Scientist: The target is the enamine deaminase RidA from an unclassified Pseudonocardia.

Target sequence: MTVDVSAHLGEHPLLSWATLAGGTMYAALVPIAEDGRTESGSMTDQATLVLDNLVRAAGGEIENIAQVICSLTDVCEVREFDKVWSATTGSHRPNRAVIGTSRLAVEGIRIELVAYAHIG

Starting minibinder: SELEELKKMKAEIKEAMFMNHRAMVRFAVKNDDDEDKKEVKKIIKLFKKIKKILKKMLKAVKKAIKEAEKN

Predicted structure:
């Protein structure tokens, strides 16, 4: 059974931002605030918000995150992203890939995450 | 019911864990270039201590839920 665990991130008519099935969380995360606003500012601002969304989807337990695929529209910004990433993950080291793409579906965003976690 | 109350406690603890973690990250990002690294590290340690307490509470509630579900 798939359970939508992302209601706090705002509703989308065609998708769930995160689901939980069989103890595994499946998340697609964008820098959208709790009030539905898209953060379209700097990589730091967007990374802060998208990683907030990730931690919330993981139930506040970042250590449950097994893998994160980070899609950036400008891979040169990975070092700026890494500053927020490091603060977020601390000593936890999930499997991570960073890839570049020309555009993302949400206008104005610099980053989108696909994440997998074991929630238990 | 007891099971319903335990599940509510679990959700509240998870929310507290998220709030604590968010505050820690935002503090760390805001103070990335702060020369008073000792004070910044001290505050980060406090967030981590709170996290440890919340994780212990979560583990206890999860165990209680499992026991209640066996009945």
């Amino acid at each position: 059974m798939t359970v939508d665990v992302s209601a706090h991130l705002g509703e989308h008519p065609l998708l769930s931002w995160a689901t939980l099935a069989g103890g595994t969380m499946y998340a697609a995360l964008v820098p959208i605030a709790e009030d539905g606003r898209t953060e379209s500012g700097s990589m730091t601002d967007q990374a802060t918000l998208v990683l907030d969304n990730l931690v919330r989807a993981a139930g506040g337990e970042i250590e449950n995150i097994a893998q994160v695929i980070c899609s950036l529209t400008d891979v040169c910004e990975v070092r700026e992203f890494d500053k927020v990433w490091s603060a977020t993950t601390g000593s936890h080291r999930p499997n991570r890939a960073v890839i570049g793409t020309s555009r993302l579906a949400v206008e104005g965003i610099r980053i989108e995450l696909v994440a997998y976690a074991h929630i238990g | 019911s007891e099971l319903e109350e335990l599940k509510k406690m679990k959700a509240e603890i998870k929310e507290a864990m998220f709030m604590n973690h968010r505050a820690m990250v935002r503090f760390a990002v805001k103070n990335d270039d702060d020369e008073d690294k000792k004070e910044v590290k001290k505050i980060i340690k406090l967030f981590k201590k709170i996290k440890k307490i919340l994780k212990k509470m979560l583990k206890a509630v999860k165990k209680a839920i499992k026991e209640a579900e066996k009945n």

All structures and binding effects here come from computation, not measurement.

Binder Arg22 rests against the target's Asp52. What would you expect R22D to do to binding, if anything?

Colleague: Probably weaken it greatly. The mutant has no reliable predicted pose, perhaps because aspartate brings a negative charge up to another one.

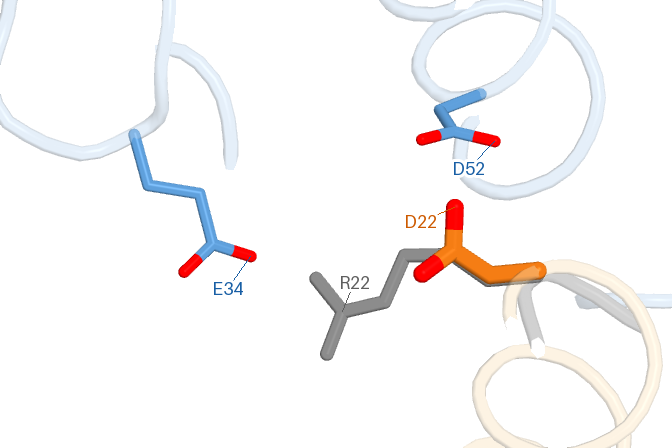
R22D near target Glu34 and Asp52, with the old side chain gray, the new one orange and target residues blue. The close-ups each come from a single predicted structure, whose polar contacts are dashed; only those that persist from model to model count as bonds in the text.

Scientist: Binder Lys14 grazes target Gly59 and Gly60. What is your verdict on K14R?

Colleague: Favourable; predicted binding goes up. Arginine packs against Gly59 and hydrogen-bonds to the backbone of target Gly120. Its longer reach and additional donors likely suit these exposed backbone atoms. This mutant becomes the parent.

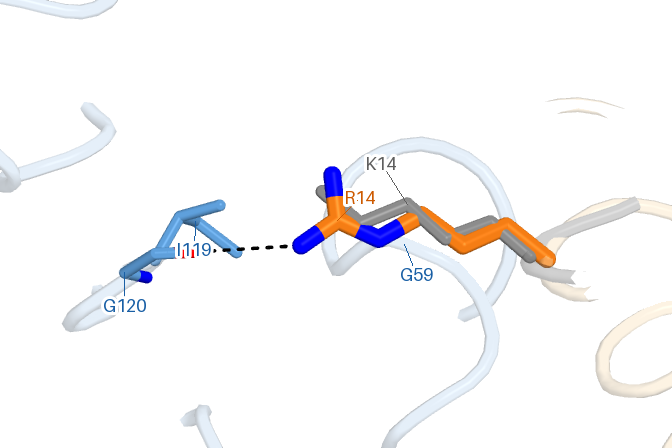
K14R with target Gly59, Ile119 and Gly120.

Scientist: Binder Met17 lies against the target's loop residues Gly60 and Glu61. Explain what M17K does.

Colleague: It impairs modelled binding. Lysine keeps both contacts, and binder Lys62 gains a salt bridge to Glu61. The contacts don't explain the loss, though a charged tip may be costly to tuck against this loop.

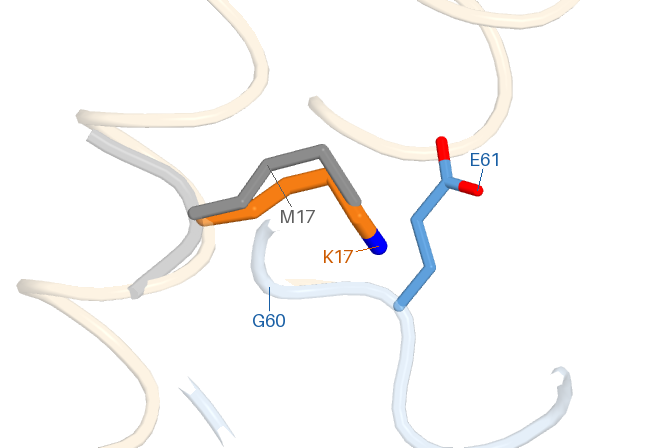
M17K with target Gly60 and Glu61.

Scientist: On the binder's second helix, Lys51 forms a salt bridge with target Glu63, and Leu58 brushes target Glu61. Does K51R/L58F improve things?

Colleague: It appears not; predicted binding worsens. Arginine preserves the bridge, phenylalanine packs against Glu61, and binder Lys55 also pairs with Glu63. Those contacts offer no explanation, and neither mutation can be singled out.

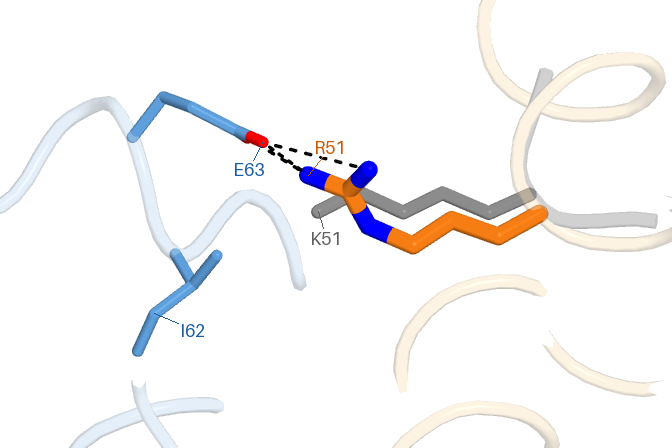
K51R with target Ile62 and Glu63.

Scientist: Binder Arg26 touches target Thr48 and bridges to Asp52, while Met17 still covers the loop. Weaker or stronger with M17L/R26F?

Colleague: Weaker, by prediction. Leucine touches only Gly60, and phenylalanine finds no lasting contact. New salt bridges from binder Arg14, Arg22 and Lys55, to target Glu61, Asp52 and Glu63 respectively, don't compensate. Losing Arg26's polar contact is a plausible cause, but this pair alone cannot establish that.

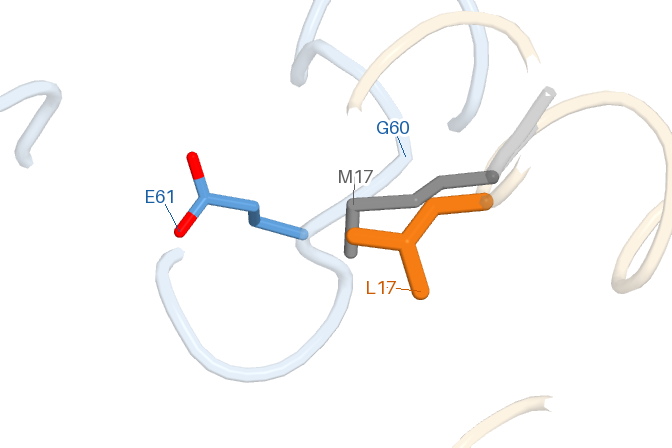
M17L with target Gly60 and Glu61.

Scientist: Binder Lys10 skims target Gly120, and binder Glu15 pairs with target Arg56. What consequence does K10A/E15K have?

Colleague: Essentially none for computed binding, so the parent stays. Both positions lose contact, while binder Arg14 gains a hydrogen bond to Gly59's backbone and a salt bridge to Glu61. Either the Glu15 bridge contributes little or those gains offset it.

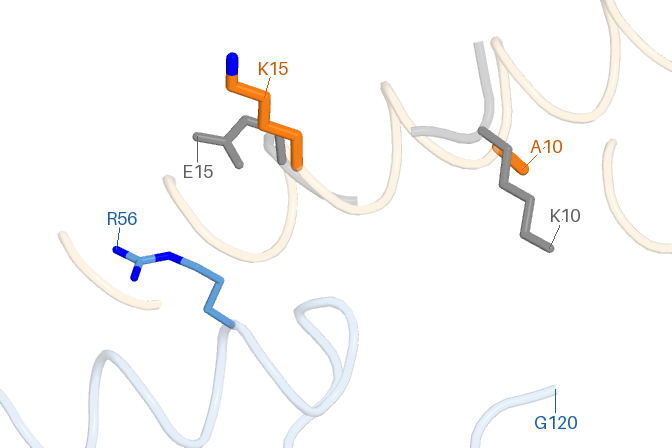
K10A/E15K with target Arg56 and Gly120.

Scientist: Besides that Glu15 bridge, binder Val25 sits against target Ala87 and Thr88. What would you expect from E15W/V25Q?

Colleague: Probably much weaker binding; no dependable pose emerges. Since Glu15 could be replaced before, I suspect the longer, polar glutamine fits poorly where valine packed. Bulky tryptophan could also be responsible.

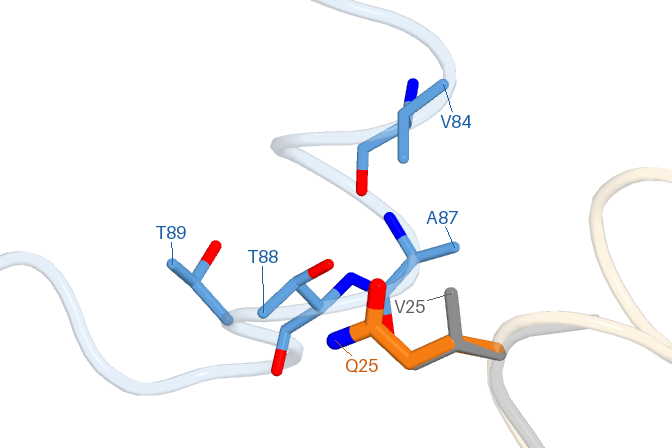
V25Q overlaid on the parent's pose, with target Val84, Ala87, Thr88 and Thr89.

Scientist: Binder Arg14 contacts target Gly59 and the Gly120 backbone. Your verdict on R14F?

Colleague: Unfavourable; predicted binding drops steeply, leaving no trustworthy pose. The ring has neither the charge nor the hydrogen-bond donors that lysine and arginine offer, which this spot seems to need.

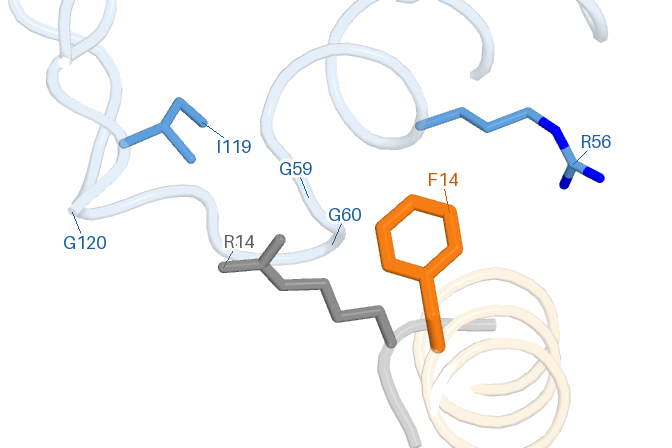
R14F with target Arg56, Gly59, Gly60, Ile119 and Gly120.

Scientist: Binder Asp32, in the loop between its helices, only just reaches target Lys83 in the parent. Explain what happens when it changes along with Met17, on Gly60 and Glu61, in M17H/D32Y.

Colleague: That impairs predicted binding. Histidine hydrogen-bonds to Gly60's backbone and packs against Glu61, while tyrosine leans on Lys83. Polarity at binder position 17 may again be unwelcome, but either mutation could contribute.

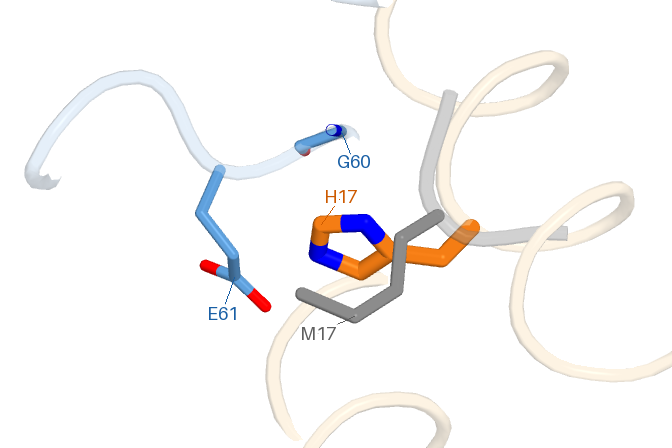
M17H with target Gly60 and Glu61.

Scientist: Back to binder Arg26, on target Thr48 and Asp52. Is the binder improved by R26H?

Colleague: It appears not; the prediction hardly changes, and arginine stays. Histidine touches both residues and hydrogen-bonds to Asp52. Binder Arg14 and Lys62 also gain bridges to target Glu61, and Lys55 to Glu63. A hydrogen bond to Asp52 may therefore be enough.

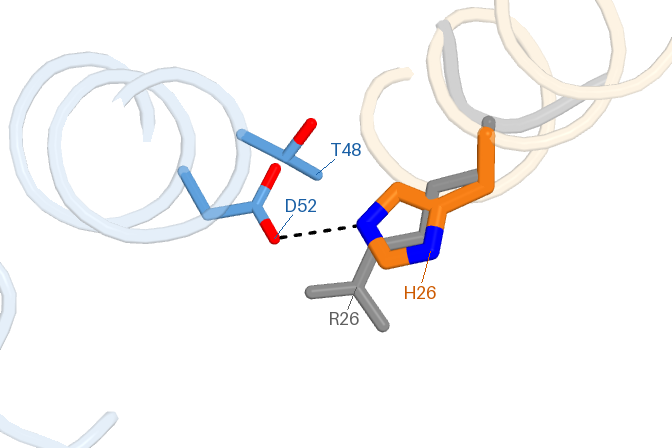
R26H with target Thr48 and Asp52.

Scientist: Weaker or stronger with M17Q, replacing the methionine against target Gly60 and Glu61?

Colleague: Weaker, as modelled. Glutamine keeps both contacts and hydrogen-bonds to Glu61, while binder Arg14 bonds to Gly59's backbone. Lysine, histidine and glutamine have now each appeared here in poorer mutants, suggesting that nonpolar packing is worth more than an added polar bond.

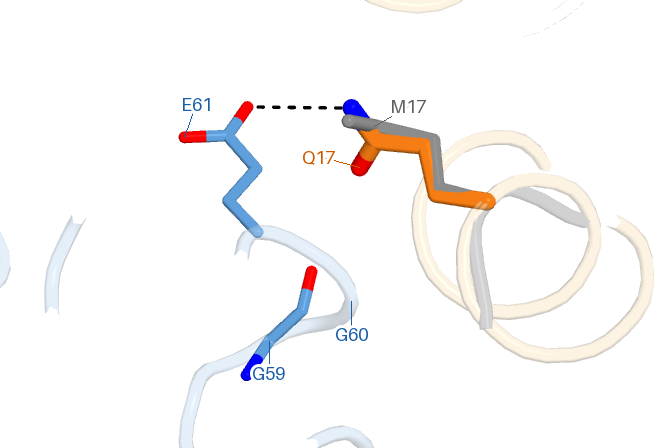
M17Q with target Gly59, Gly60 and Glu61.

Scientist: Binder Lys52 has no persistent target contact, unlike Met17 on the loop. What consequence does M17L/K52A have?

Colleague: Next to none for predicted binding, so neither is kept. Leucine touches Gly60 alone, and alanine stays clear of the target. Another hydrophobic residue thus seems acceptable at 17, which points to R26F as the likelier problem in M17L/R26F.

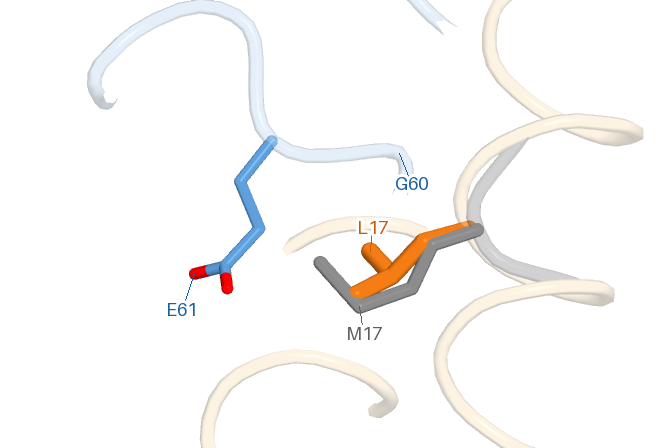
M17L with target Gly60 and Glu61.

Scientist: Binder Ala28 lightly touches target Ala87, and binder Lys55 is just within reach of target Glu61 and Glu63. What would you expect from A28K/K55R?

Colleague: Probably stronger binding. Lys28 packs against Ala87 and hydrogen-bonds to its backbone, and Arg55 bridges both glutamates, although binder Arg26 loses touch with Thr48. Both longer side chains plausibly turn marginal contacts into firm ones, but their shares can't be separated. This is the new parent.

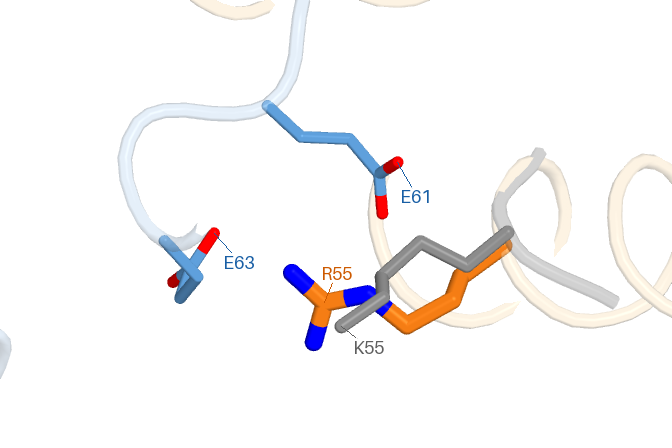
K55R with target Glu61 and Glu63.

Scientist: Neither Lys41 nor Lys52, on the binder's second helix, holds a contact with the target. What verdict would you give K41Q/K52A?

Colleague: Neutral; computed binding is about flat. The replacements make no stable contacts either, presumably because they lie outside the interface. The parent stands.

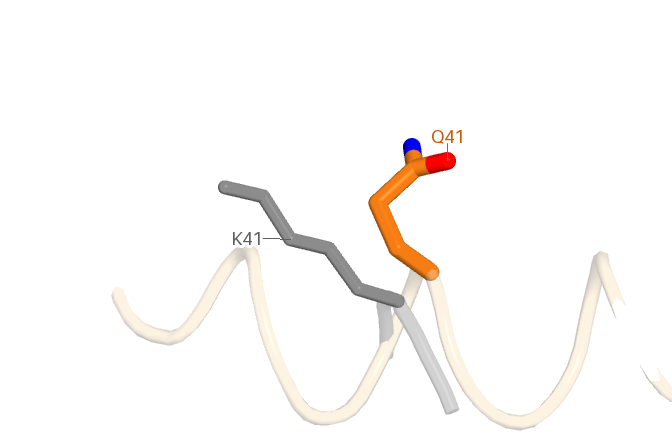
K41Q, with no target residue near enough to draw.

Scientist: Glu35, in the binder's loop, also lacks a regular partner on the target. Explain what E35A does.

Colleague: It leaves predicted binding roughly unchanged and isn't carried forward. Alanine makes no lasting contact, so the charge there probably matters little to the interface.

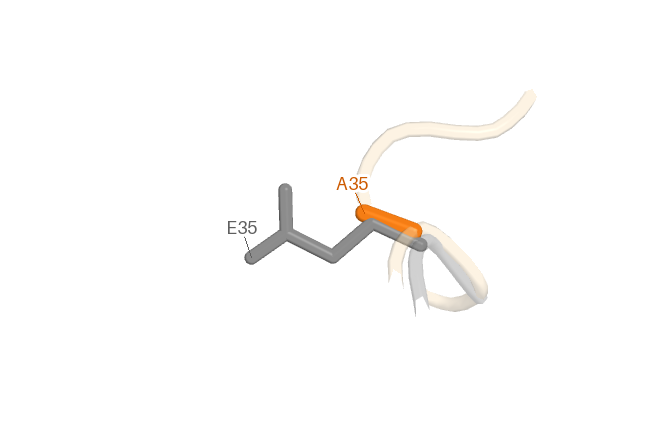
E35A, with no target residue close enough to show.

Scientist: Binder His21 packs against target Val55 and Thr88 and hydrogen-bonds to Thr88's backbone, while binder Leu58 brushes Glu61. Is H21L/L58N an improvement?

Colleague: It appears not; predicted binding worsens sharply. Leucine contacts target Val55 and Ile62 but loses Thr88. Asparagine hydrogen-bonds to Glu61 and binder Asp32 bridges to Lys83, yet binder Arg14 and Lys28 both lose their bonds to the target backbone. His21 may hold the whole helix in place, though L58N could share the blame.

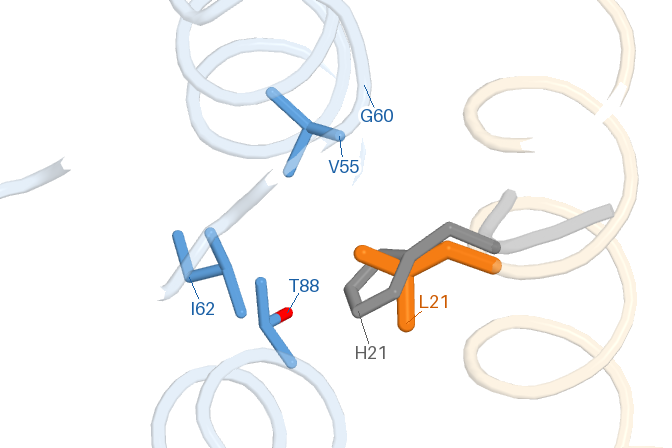
H21L with target Val55, Gly60, Ile62 and Thr88.

Scientist: Which design comes out best overall?

Colleague: The one carrying K14R/A28K/K55R. Its modelled interface is confident, and it is predicted to bind better than the starting design.

Final sequence: SELEELKKMKAEIREAMFMNHRAMVRFKVKNDDDEDKKEVKKIIKLFKKIKKILRKMLKAVKKAIKEAEKN

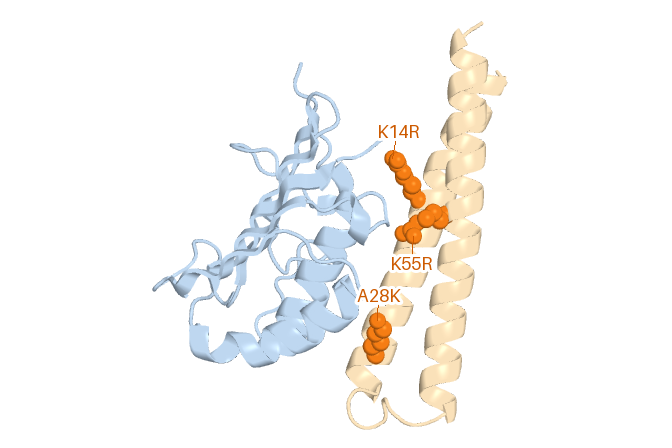
The whole final complex, with the target pale blue, the binder pale orange and the changed side chains as orange spheres.

Scientist: So what does this target want from a binder?

Colleague: The predictions favor a first helix that combines nonpolar packing with hydrogen bonds to the target backbone. On the binder, that means arginine at 14 reaching Gly120, histidine at 21 reaching Thr88 and lysine at 28 reaching Ala87. Between these, position 17 prefers methionine or leucine against Gly60, and Val25 covers Ala87 and Thr88. Binder Phe18, on target Asp52, Val55 and Arg56, and binder Val29, on target Val84, add packing but remain untested.

The target's acidic residues appear to suit positive or hydrogen-bonding partners: binder Arg22 and either arginine or histidine at 26 for Asp52, Lys51 for Glu63, and Arg55 for both Glu61 and Glu63. Binder positions 10, 35, 41 and 52 look tolerant, and the Glu15 bridge seems dispensable.

The predictions argue against aspartate at 22, phenylalanine at 14 and polar residues at 17. From paired mutations they also caution against leucine at 21, glutamine at 25 and phenylalanine at 26. Extra contacts alone are no guarantee, since several mutants gain salt bridges or hydrogen bonds and are still predicted to bind more weakly.